The target is an HTH hxlR-type domain-containing protein from Mitsuokella.

Target sequence: MFATNHAQGLYRGIEKYGGGSIRELTLRREAGGISHGTFVAARQELCELGLIAIERIARKPHYELINPVLAEVILARSKAIYEAGPEAVWSAKQAAKKSRLARESAKSDNSTDKSGNPSESAS

Starting nanobody, numbered sequentially along the chain: QLQLVESGGGLVQAGGSMRLSCAASGSPVSGYAGWHRQAPGKQRELVAAIQYDVTYYDDSVKGRFTISRDNTKNTVYLQMNSLKVEDTAVYYCARLGLSDGYAKRYWGQGTQVTVSS

Folding the sequences together gives this model.
Amino acid sequence: MFATNHAQGLYRGIEKYGGGSIRELTLRREAGGISHGTFVAARQELCELGLIAIERIARKPHYELINPVLAEVILARSKAIYEAGPEAVWSAKQAAKKSRLARESAKSDNSTDKSGNPSESAS
Amino acid sequence: QLQLVESGGGLVQAGGSMRLSCAASGSPVSGYAGWHRQAPGKQRELVAAIQYDVTYYDDSVKGRFTISRDNTKNTVYLQMNSLKVEDTAVYYCARLGLSDGYAKRYWGQGTQVTVSS
């Protein structure tokens, strides 16, 4: 379980403003001046980690911090991985990618309405 | 649209055990799951949460409650041991689901747990 440096920065930006309605440009600046594409990816990462939720209110995103105590554990672990060096970061990114692909496979099976073998590797 | 159904609540004597279940209908995103409770006249409070291999427990339930997840059944559990009258509340599970490309928090309807002395 791992949050990239961009996702960490984005989380701190949302936390700084206490959630709610925050303009994209503000959050991109807080996360280190990241591009729109990097912002979308980092936001998706935080959603997949369960660190934030987003709801559209009046067609604008409203951010909610889900569990700040658990978030601090995840972010501290991620920060320590970055401090351990590029090999640790690469390994953590591969593990996170594998976990995401396993969830997407299960979601795809649901979406196609096929009763295939459940993802035993997800248990 | 993600729907959550809690079950397993009821009446139990103090010192007893009970397991709550939260079955998800639909495709939750992320590994996050949380159990909250709300006693009469109190605000809803987080009791336990799980994200991958990381767990959180409120101090009032540490050592007595265990959260777990079975991804093959799309179900989250709360095992409650050594129950106390103070544990009496409506218990709600929370998960995240995807809505229009965003993650949204969804709640179950709640299940009543009543601990009698």
């Amino acid at each position: 379980m791992f949050a990239t440096n961009h996702a960490q920065g984005l989380y701190r930006g949302i936390e700084k403003y206490g959630g709610g309605s925050i303009r994209e440009l503000t959050l991109r600046r807080e996360a280190g001046g990241i591009s729109h594409g990097t912002f979308v990816a980092a936001r998706q990462e935080l959603c997949e980690l369960g660190l934030i939720a987003i709801e559209r209110i009046a067609r604008k995103p409203h951010y909610e911090l889900i569990n700040p105590v658990l978030a601090e554990v995840i972010l501290a672990r991620s920060k320590a991985i970055y401090e351990a060096g590029p090999e640790a970061v690469w390994s953590a990114k591969q593990a996170a990618k594998k976990s995401r692909l396993a969830r997407e496979s299960a979601k795809s099976d649901n979406s196609t309405d096929k009763s295939g073998n459940p993802s035993e590797s997800a248990s | 649209q993600l729907q959550l159904v809690e079950s397993g609540g009821g009446l139990v004597q103090a010192g007893g055990s009970m397991r709550l279940s939260c079955a998800a209908s639909g495709s939750p995103v992320s590994g996050y799951a949380g159990w909250h409770r709300q006693a009469p006249g109190k605000q809803r409070e987080l009791v336990a949460a799980i994200q991958y291999d990381v767990t959180y427990y409120d101090d009032s339930v540490k050592g007595r409650f265990t959260i777990s997840r079975d991804n093959t059944k799309n179900t989250v559990y709360l095992q409650m041991n050594s129950l106390k009258v103070e544990d009496t509340a409506v218990y709600y599970c929370a998960r995240l689901g995807l809505s229009d490309g965003y993650a949204k928090r969804y709640w179950g309807q709640g299940t009543q747990v009543t601990v009698s002395s």

All structures and outcomes here come from computation, and none was measured in an experiment.

## Variant 1: Tyr102Ala

Tyr102Ala, in the binder's CDR3 loop, is expected to give a weaker binder than the starting design, our first baseline. The tyrosine lies against target Arg43, Ile54, Arg56 and Pro61 and hydrogen bonds to Arg56. With alanine, no reliable binding pose emerges, probably because a methyl group cannot cover the surface that the ring does.

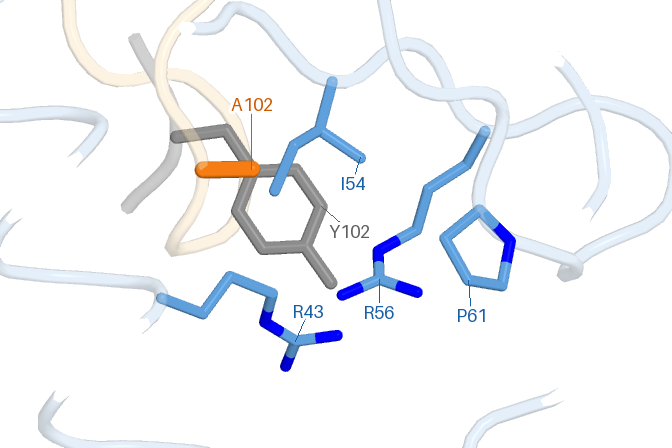
Tyr102Ala, with the old side chain in gray, the new one in orange, and target Arg43, Ile54, Arg56 and Pro61 in blue. Throughout, dashed lines are the polar contacts of just the one model drawn; the text goes by what most predictions agree on, which may be fewer bonds.

## Variant 2: Three CDR3 edits

Leu96Ile + Ala103Val + Arg105Lys comes out far behind in the prediction. In the baseline, binder Leu96 meets target Gly50 and Ile66, binder Ala103 pairs its backbone with target Ile54, and binder Arg105 forms a salt bridge with target Glu64. Although each edit is chemically conservative, together they leave the binder's placement uncertain.

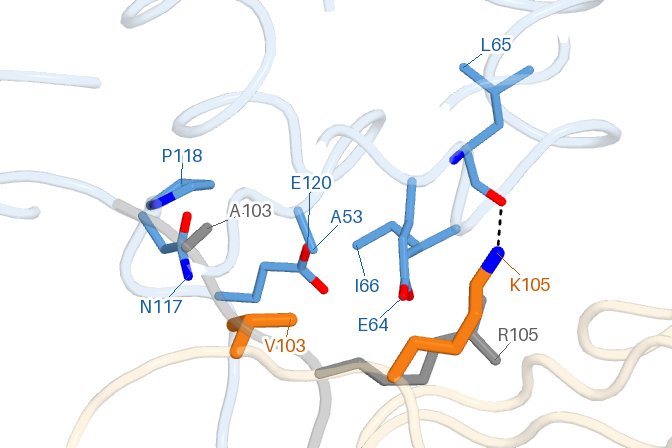
Arg105Lys and Ala103Val, with target residues including Ala53, Glu64 and Ile66.

## Variant 3: Val54Asp

Val54Asp, in CDR2, is predicted to destabilize the complex. Valine sits against the target's hydrophobic Met1, Leu70 and Val73. In a shifted pose, aspartate hydrogen bonds to the Met1 backbone and forms a salt bridge with target Arg77, which binder Asp53 loses. Trading one bridge for another apparently does not repay the lost nonpolar packing.

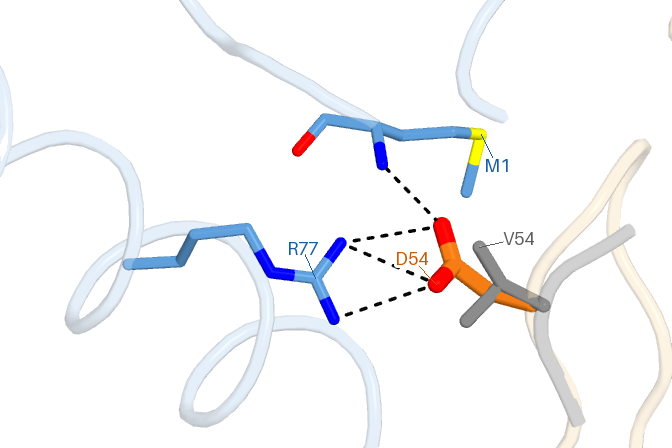
Val54Asp near target Met1 and Arg77, with the old binder laid onto the new pose.

## Variant 4: An edit in each loop

Tyr32Gln + Gln51Val + Arg105Phe is expected to be a much weaker binder. The edits remove a ring resting on target Gly50, Ile66 and Leu70, an amide bonded to the backbone of target Leu49, and the charge paired with target Glu64. No dependable pose results, and the three effects cannot be separated.

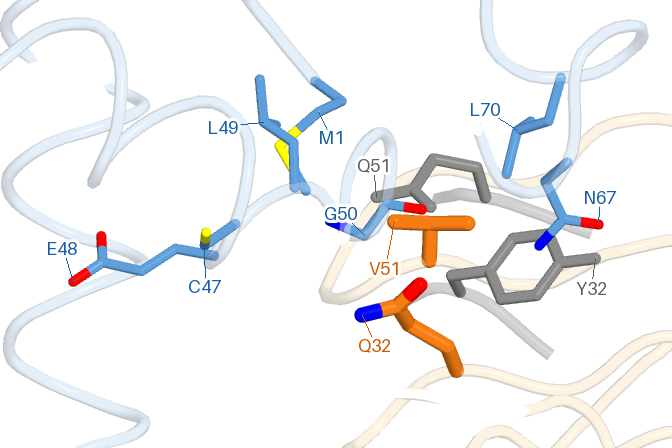
Gln51Val and Tyr32Gln, with target residues including Met1, Leu49, Gly50 and Leu70.

## Variant 5: Positions 51, 57 and 102

The prediction puts Gln51Arg + Tyr57Leu + Tyr102Phe behind the baseline. Arginine brings length and charge beside target Met1 and Leu49, while phenylalanine lacks tyrosine's hydrogen-bonding hydroxyl. Binder Tyr57 has no consistent target contact to lose. The new pose is unresolved, so the cause stays open.

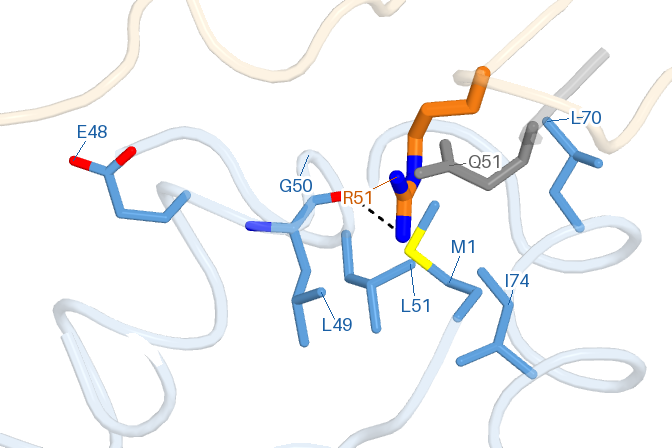
Gln51Arg, with target residues including Met1, Leu49 and Ile74.

## Variant 6: Positions 30, 96 and 105

Ser30Asp + Leu96Gly + Arg105Lys is predicted to destabilize the complex. Binder Ser30 touches target Glu48, which might repel an aspartate, and glycine removes the side chain covering target Gly50 and Ile66. Lysine keeps arginine's charge with less reach. Without a trustworthy pose, these remain possible explanations.

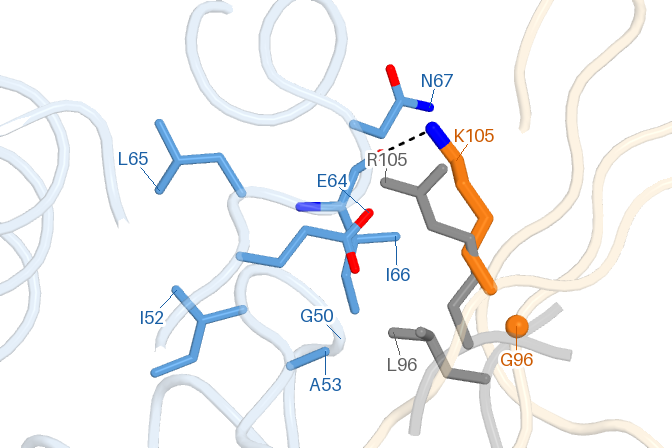
Arg105Lys and Leu96Gly, with target residues including Gly50, Glu64 and Ile66.

## Variant 7: Two threonines

Val29Thr + Ser30Thr, in CDR1, comes out ahead in the prediction and becomes the baseline. Binder Thr29 now grazes target Arg103, while Thr30 keeps contact with target Glu48 but not Leu49. Elsewhere, binder Pro28 gains target Lys107 and binder Tyr56 gains target Leu70, though binder Arg105 lets go of target Ile66. These mixed changes do not clearly explain the gain.

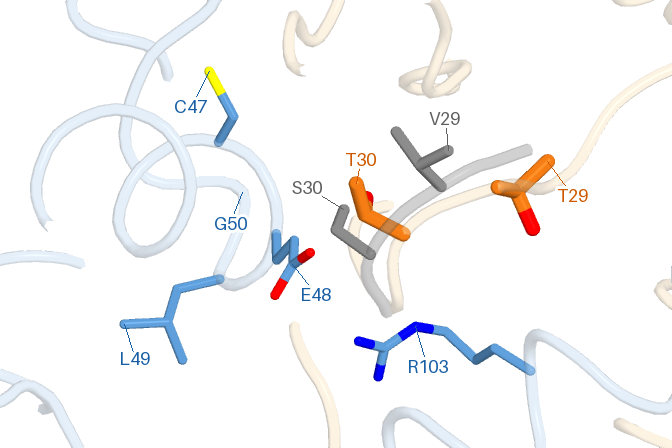
Ser30Thr and Val29Thr, with target residues including Glu48, Leu49 and Arg103.

## Variant 8: Rings in CDR1

Thr30Phe + Tyr32His is expected to be a weaker binder than the new baseline. Phenylalanine reaches target Cys47 as well as Glu48, but histidine holds only target Ile66, losing Leu70. That loss may outweigh the gains, which include a salt bridge between binder Asp100 and target Arg56.

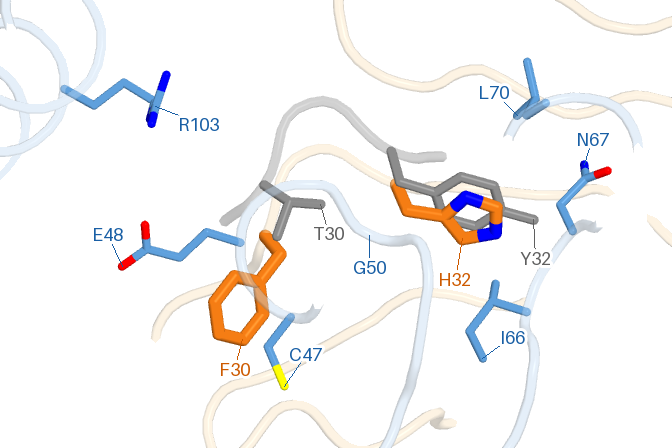
Tyr32His and Thr30Phe, with target residues including Cys47, Glu48, Ile66 and Leu70.

## Variant 9: Three larger side chains

Thr30Arg + Tyr56Trp + Ala103Trp is predicted to destabilize the complex greatly, and its pose is uncertain. Binder Ala103 normally tucks against target Cys47 with its backbone bonded to target Ile54, an approach that may be too close for tryptophan. The edits facing target Glu48, Val69 and Leu70 could also contribute.

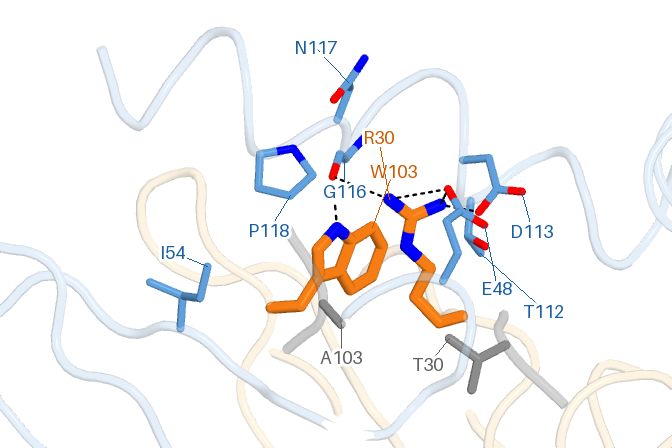
Ala103Trp and Thr30Arg, with target residues including Glu48 and Ile54.

## Variant 10: Gly101Leu

Gly101Leu falls behind in the prediction. Glycine only brushes target Gln44 and Cys47, and leucine makes similarly faint contact with target Val40, Arg43 and Gln44 as the pose shifts. The added bulk seems to move the binder without earning firm packing.

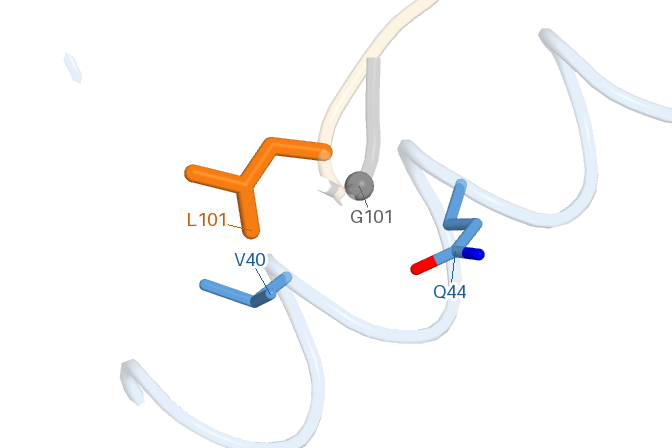
Gly101Leu beside target Val40 and Gln44.

## Variant 11: Positions 49 and 104

A much weaker binder is expected from Ala49Leu + Lys104Trp. The original alanine skims target Asn67 and Leu70, and the lysine skims target Ala53, Ile54 and Glu55. The variant cannot be placed reliably. Crowding is possible, but such light contacts do not explain so large a drop.

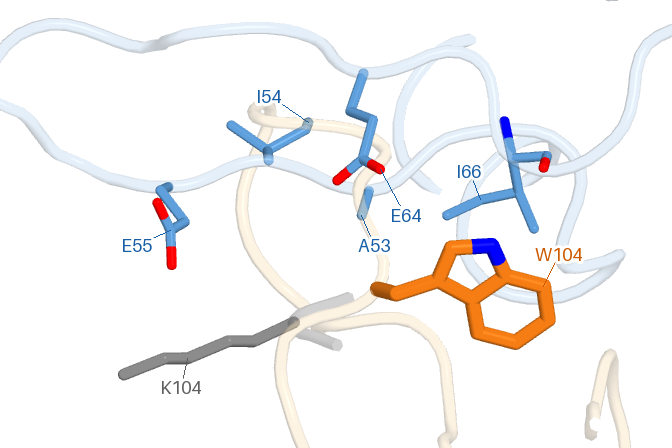
Lys104Trp laid onto the baseline pose, near target residues including Ala53, Ile54 and Glu55.

## Variant 12: Positions 31 and 56

Gly31Tyr + Tyr56Arg lands far behind in the prediction. The pose shifts, and the new tyrosine meets target Arg103, where glycine had no regular partner. The new arginine keeps target Leu70 but loses Val69. A charge may suit that hydrophobic patch poorly, and replacing glycine may also constrain CDR1.

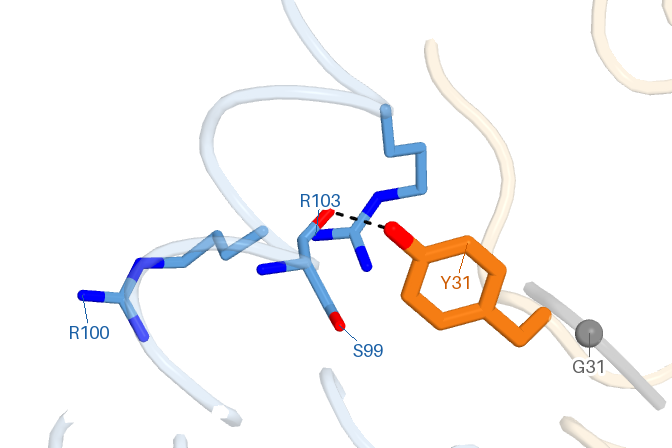
Gly31Tyr near target Ser99, Arg100 and Arg103.

## Variant 13: Positions 29, 51 and 96

Thr29Asp + Gln51Phe + Leu96His is predicted to destabilize the complex severely, leaving no clear pose. Phenylalanine's side chain cannot hydrogen bond to the backbone of target Leu49, and histidine puts a polar ring where leucine meets target Gly50 and Ile66. Either may matter more than the peripheral edit at binder position 29.

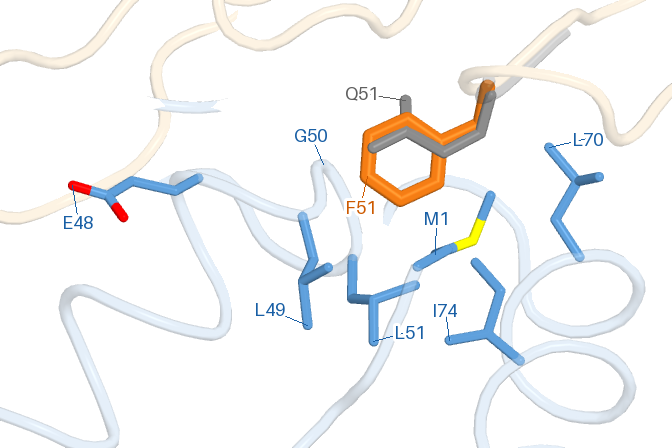
Gln51Phe laid onto the baseline pose, near target residues including Leu49 and Ile74.

## Variant 14: Gln51Asn

Gln51Asn is expected to give a stronger binder and is carried forward. One methylene shorter, asparagine keeps the hydrogen bond to the backbone of target Leu49 and the contact with Ile74, while trading packing against Leu49 for Met1. Binder Thr30 also gains target Gly50, and binder Tyr102 adds a hydrogen bond to target Arg43. The shorter amide may let the loops settle more snugly.

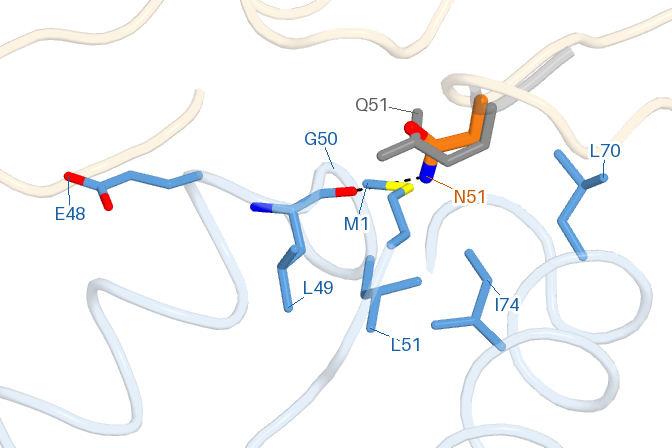
Gln51Asn, with target residues including Met1, Leu49 and Ile74.

## Variant 15: Positions 51 and 102

Asn51Tyr + Tyr102Phe comes out far behind this baseline in the prediction. A bulky ring replaces the compact amide beside target Leu49, and binder position 102 loses its hydroxyl near target Arg43 and Arg56. No convincing pose remains. Crowding at binder position 51 is plausible, though neither edit is tested alone.

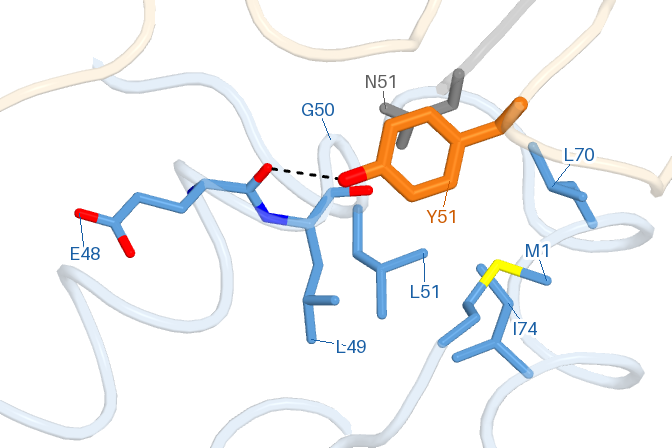
Asn51Tyr, with target residues including Met1, Leu49 and Ile74.

## Variant 16: Positions 28, 32 and 102

Pro28Ser + Tyr32Leu + Tyr102Asp is expected to be a far weaker binder. Aspartate forms a salt bridge with target Arg56 and still touches Ile54, but gives up the ring's packing against Arg43 and Arg56. Leucine trades target Leu70 for Gly50, and serine loses a faint contact with target Lys107. Charge pairing seems unable to offset these combined losses.

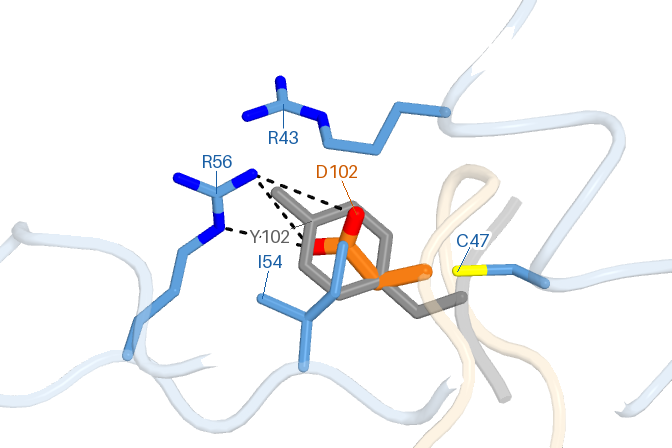
Tyr102Asp beside target Arg43, Cys47, Ile54 and Arg56.

## Variant 17: Positions 50, 56 and 102

Ile50Lys + Tyr56Leu + Tyr102Trp is predicted to stabilize the complex, and all three edits join the baseline. Tryptophan lacks the tyrosine's hydrogen bonds but covers target Pro61 along with Arg43, Ile54 and Arg56. Leucine keeps target Val69 and Leu70, while lysine, like isoleucine before it, hardly reaches Leu70. Binder Arg105 regains its hydrogen bond to the backbone of target Ile66. A broad indole suits arginine-lined surfaces, but the credit belongs to the set.

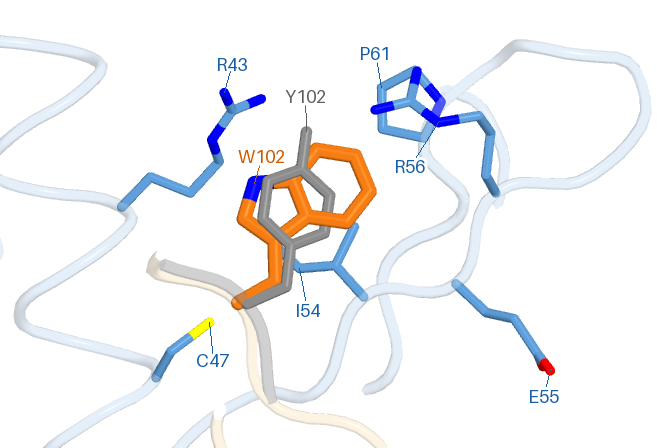
Tyr102Trp, with target residues including Arg43, Ile54, Arg56 and Pro61.

## Variant 18: Positions 52 and 101

The prediction places Tyr52Phe + Gly101Glu behind the baseline. Phenylalanine keeps target Met1 and adds Leu49, while glutamate only grazes target Gln44, losing glycine's light touch on Cys47. The contacts explain little, though this result and Gly101Leu both fit a preference for glycine at binder position 101.

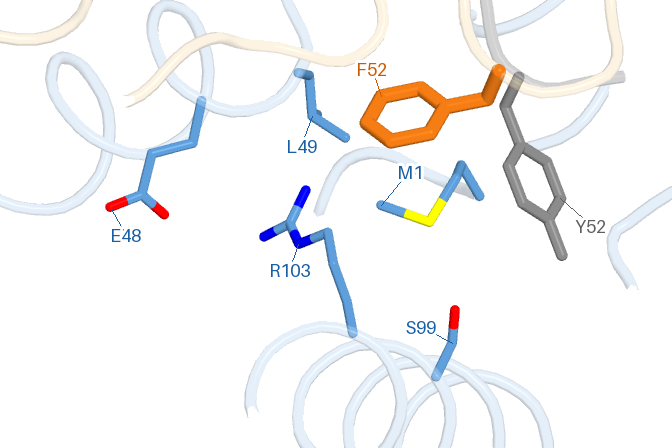
Tyr52Phe, with target residues including Met1 and Leu49.

## Variant 19: Positions 50 and 103

Lys50Ile + Ala103Met is predicted to destabilize the complex sharply, with no well-defined pose. Isoleucine restores a residue that earlier baselines tolerate, so suspicion falls on methionine. It may be too long to fit against target Cys47 while preserving the backbone hydrogen bond to target Ile54.

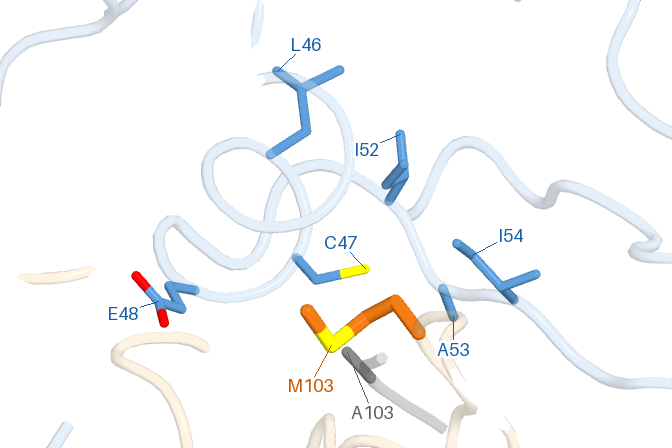
Ala103Met laid onto the baseline pose, near target residues including Cys47 and Ile54.

## What this target wants

The best design is variant 17, which carries Val29Thr + Ser30Thr + Ile50Lys + Gln51Asn + Tyr56Leu + Tyr102Trp. It comes out far ahead of the start in the prediction, with a confidently modelled interface.

Final sequence: QLQLVESGGGLVQAGGSMRLSCAASGSPTTGYAGWHRQAPGKQRELVAAKNYDVTLYDDSVKGRFTISRDNTKNTVYLQMNSLKVEDTAVYYCARLGLSDGWAKRYWGQGTQVTVSS

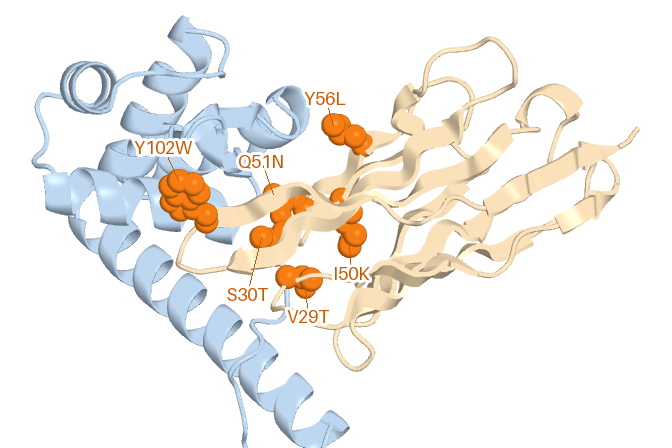
The final complex, with the target in pale blue, the binder in pale orange and side chains that differ from the start as orange spheres.

In CDR3, the predictions favor a large aromatic at binder position 102, spread over target Arg43, Ile54, Arg56 and Pro61. Its neighbors should stay small: glycine at 101, and alanine at 103 for the backbone pairing with target Ile54. Binder Leu96 covers target Gly50 and Ile66, while the positive Lys104 and Arg105 pair with target Glu55 and Glu64.

In CDR2, they favor a short amide at 51 to bond with the backbone of target Leu49, aspartate at 53 opposite target Arg77, and hydrophobic side chains at 54 and 56 along the target helix bearing Val69, Leu70 and Val73. In CDR1, Thr30 fits against target Glu48 and Gly50, and binder Tyr32 spans target Ile66 and Leu70.

The predictions argue against bulk at binder positions 51, 101 and 103, small side chains at 102, and charges at 54 or 56. Several of these lessons rest on combined edits, so the firmest are those tested alone: keep Val54, Gly101 and a ring at 102, and prefer asparagine to glutamine at 51.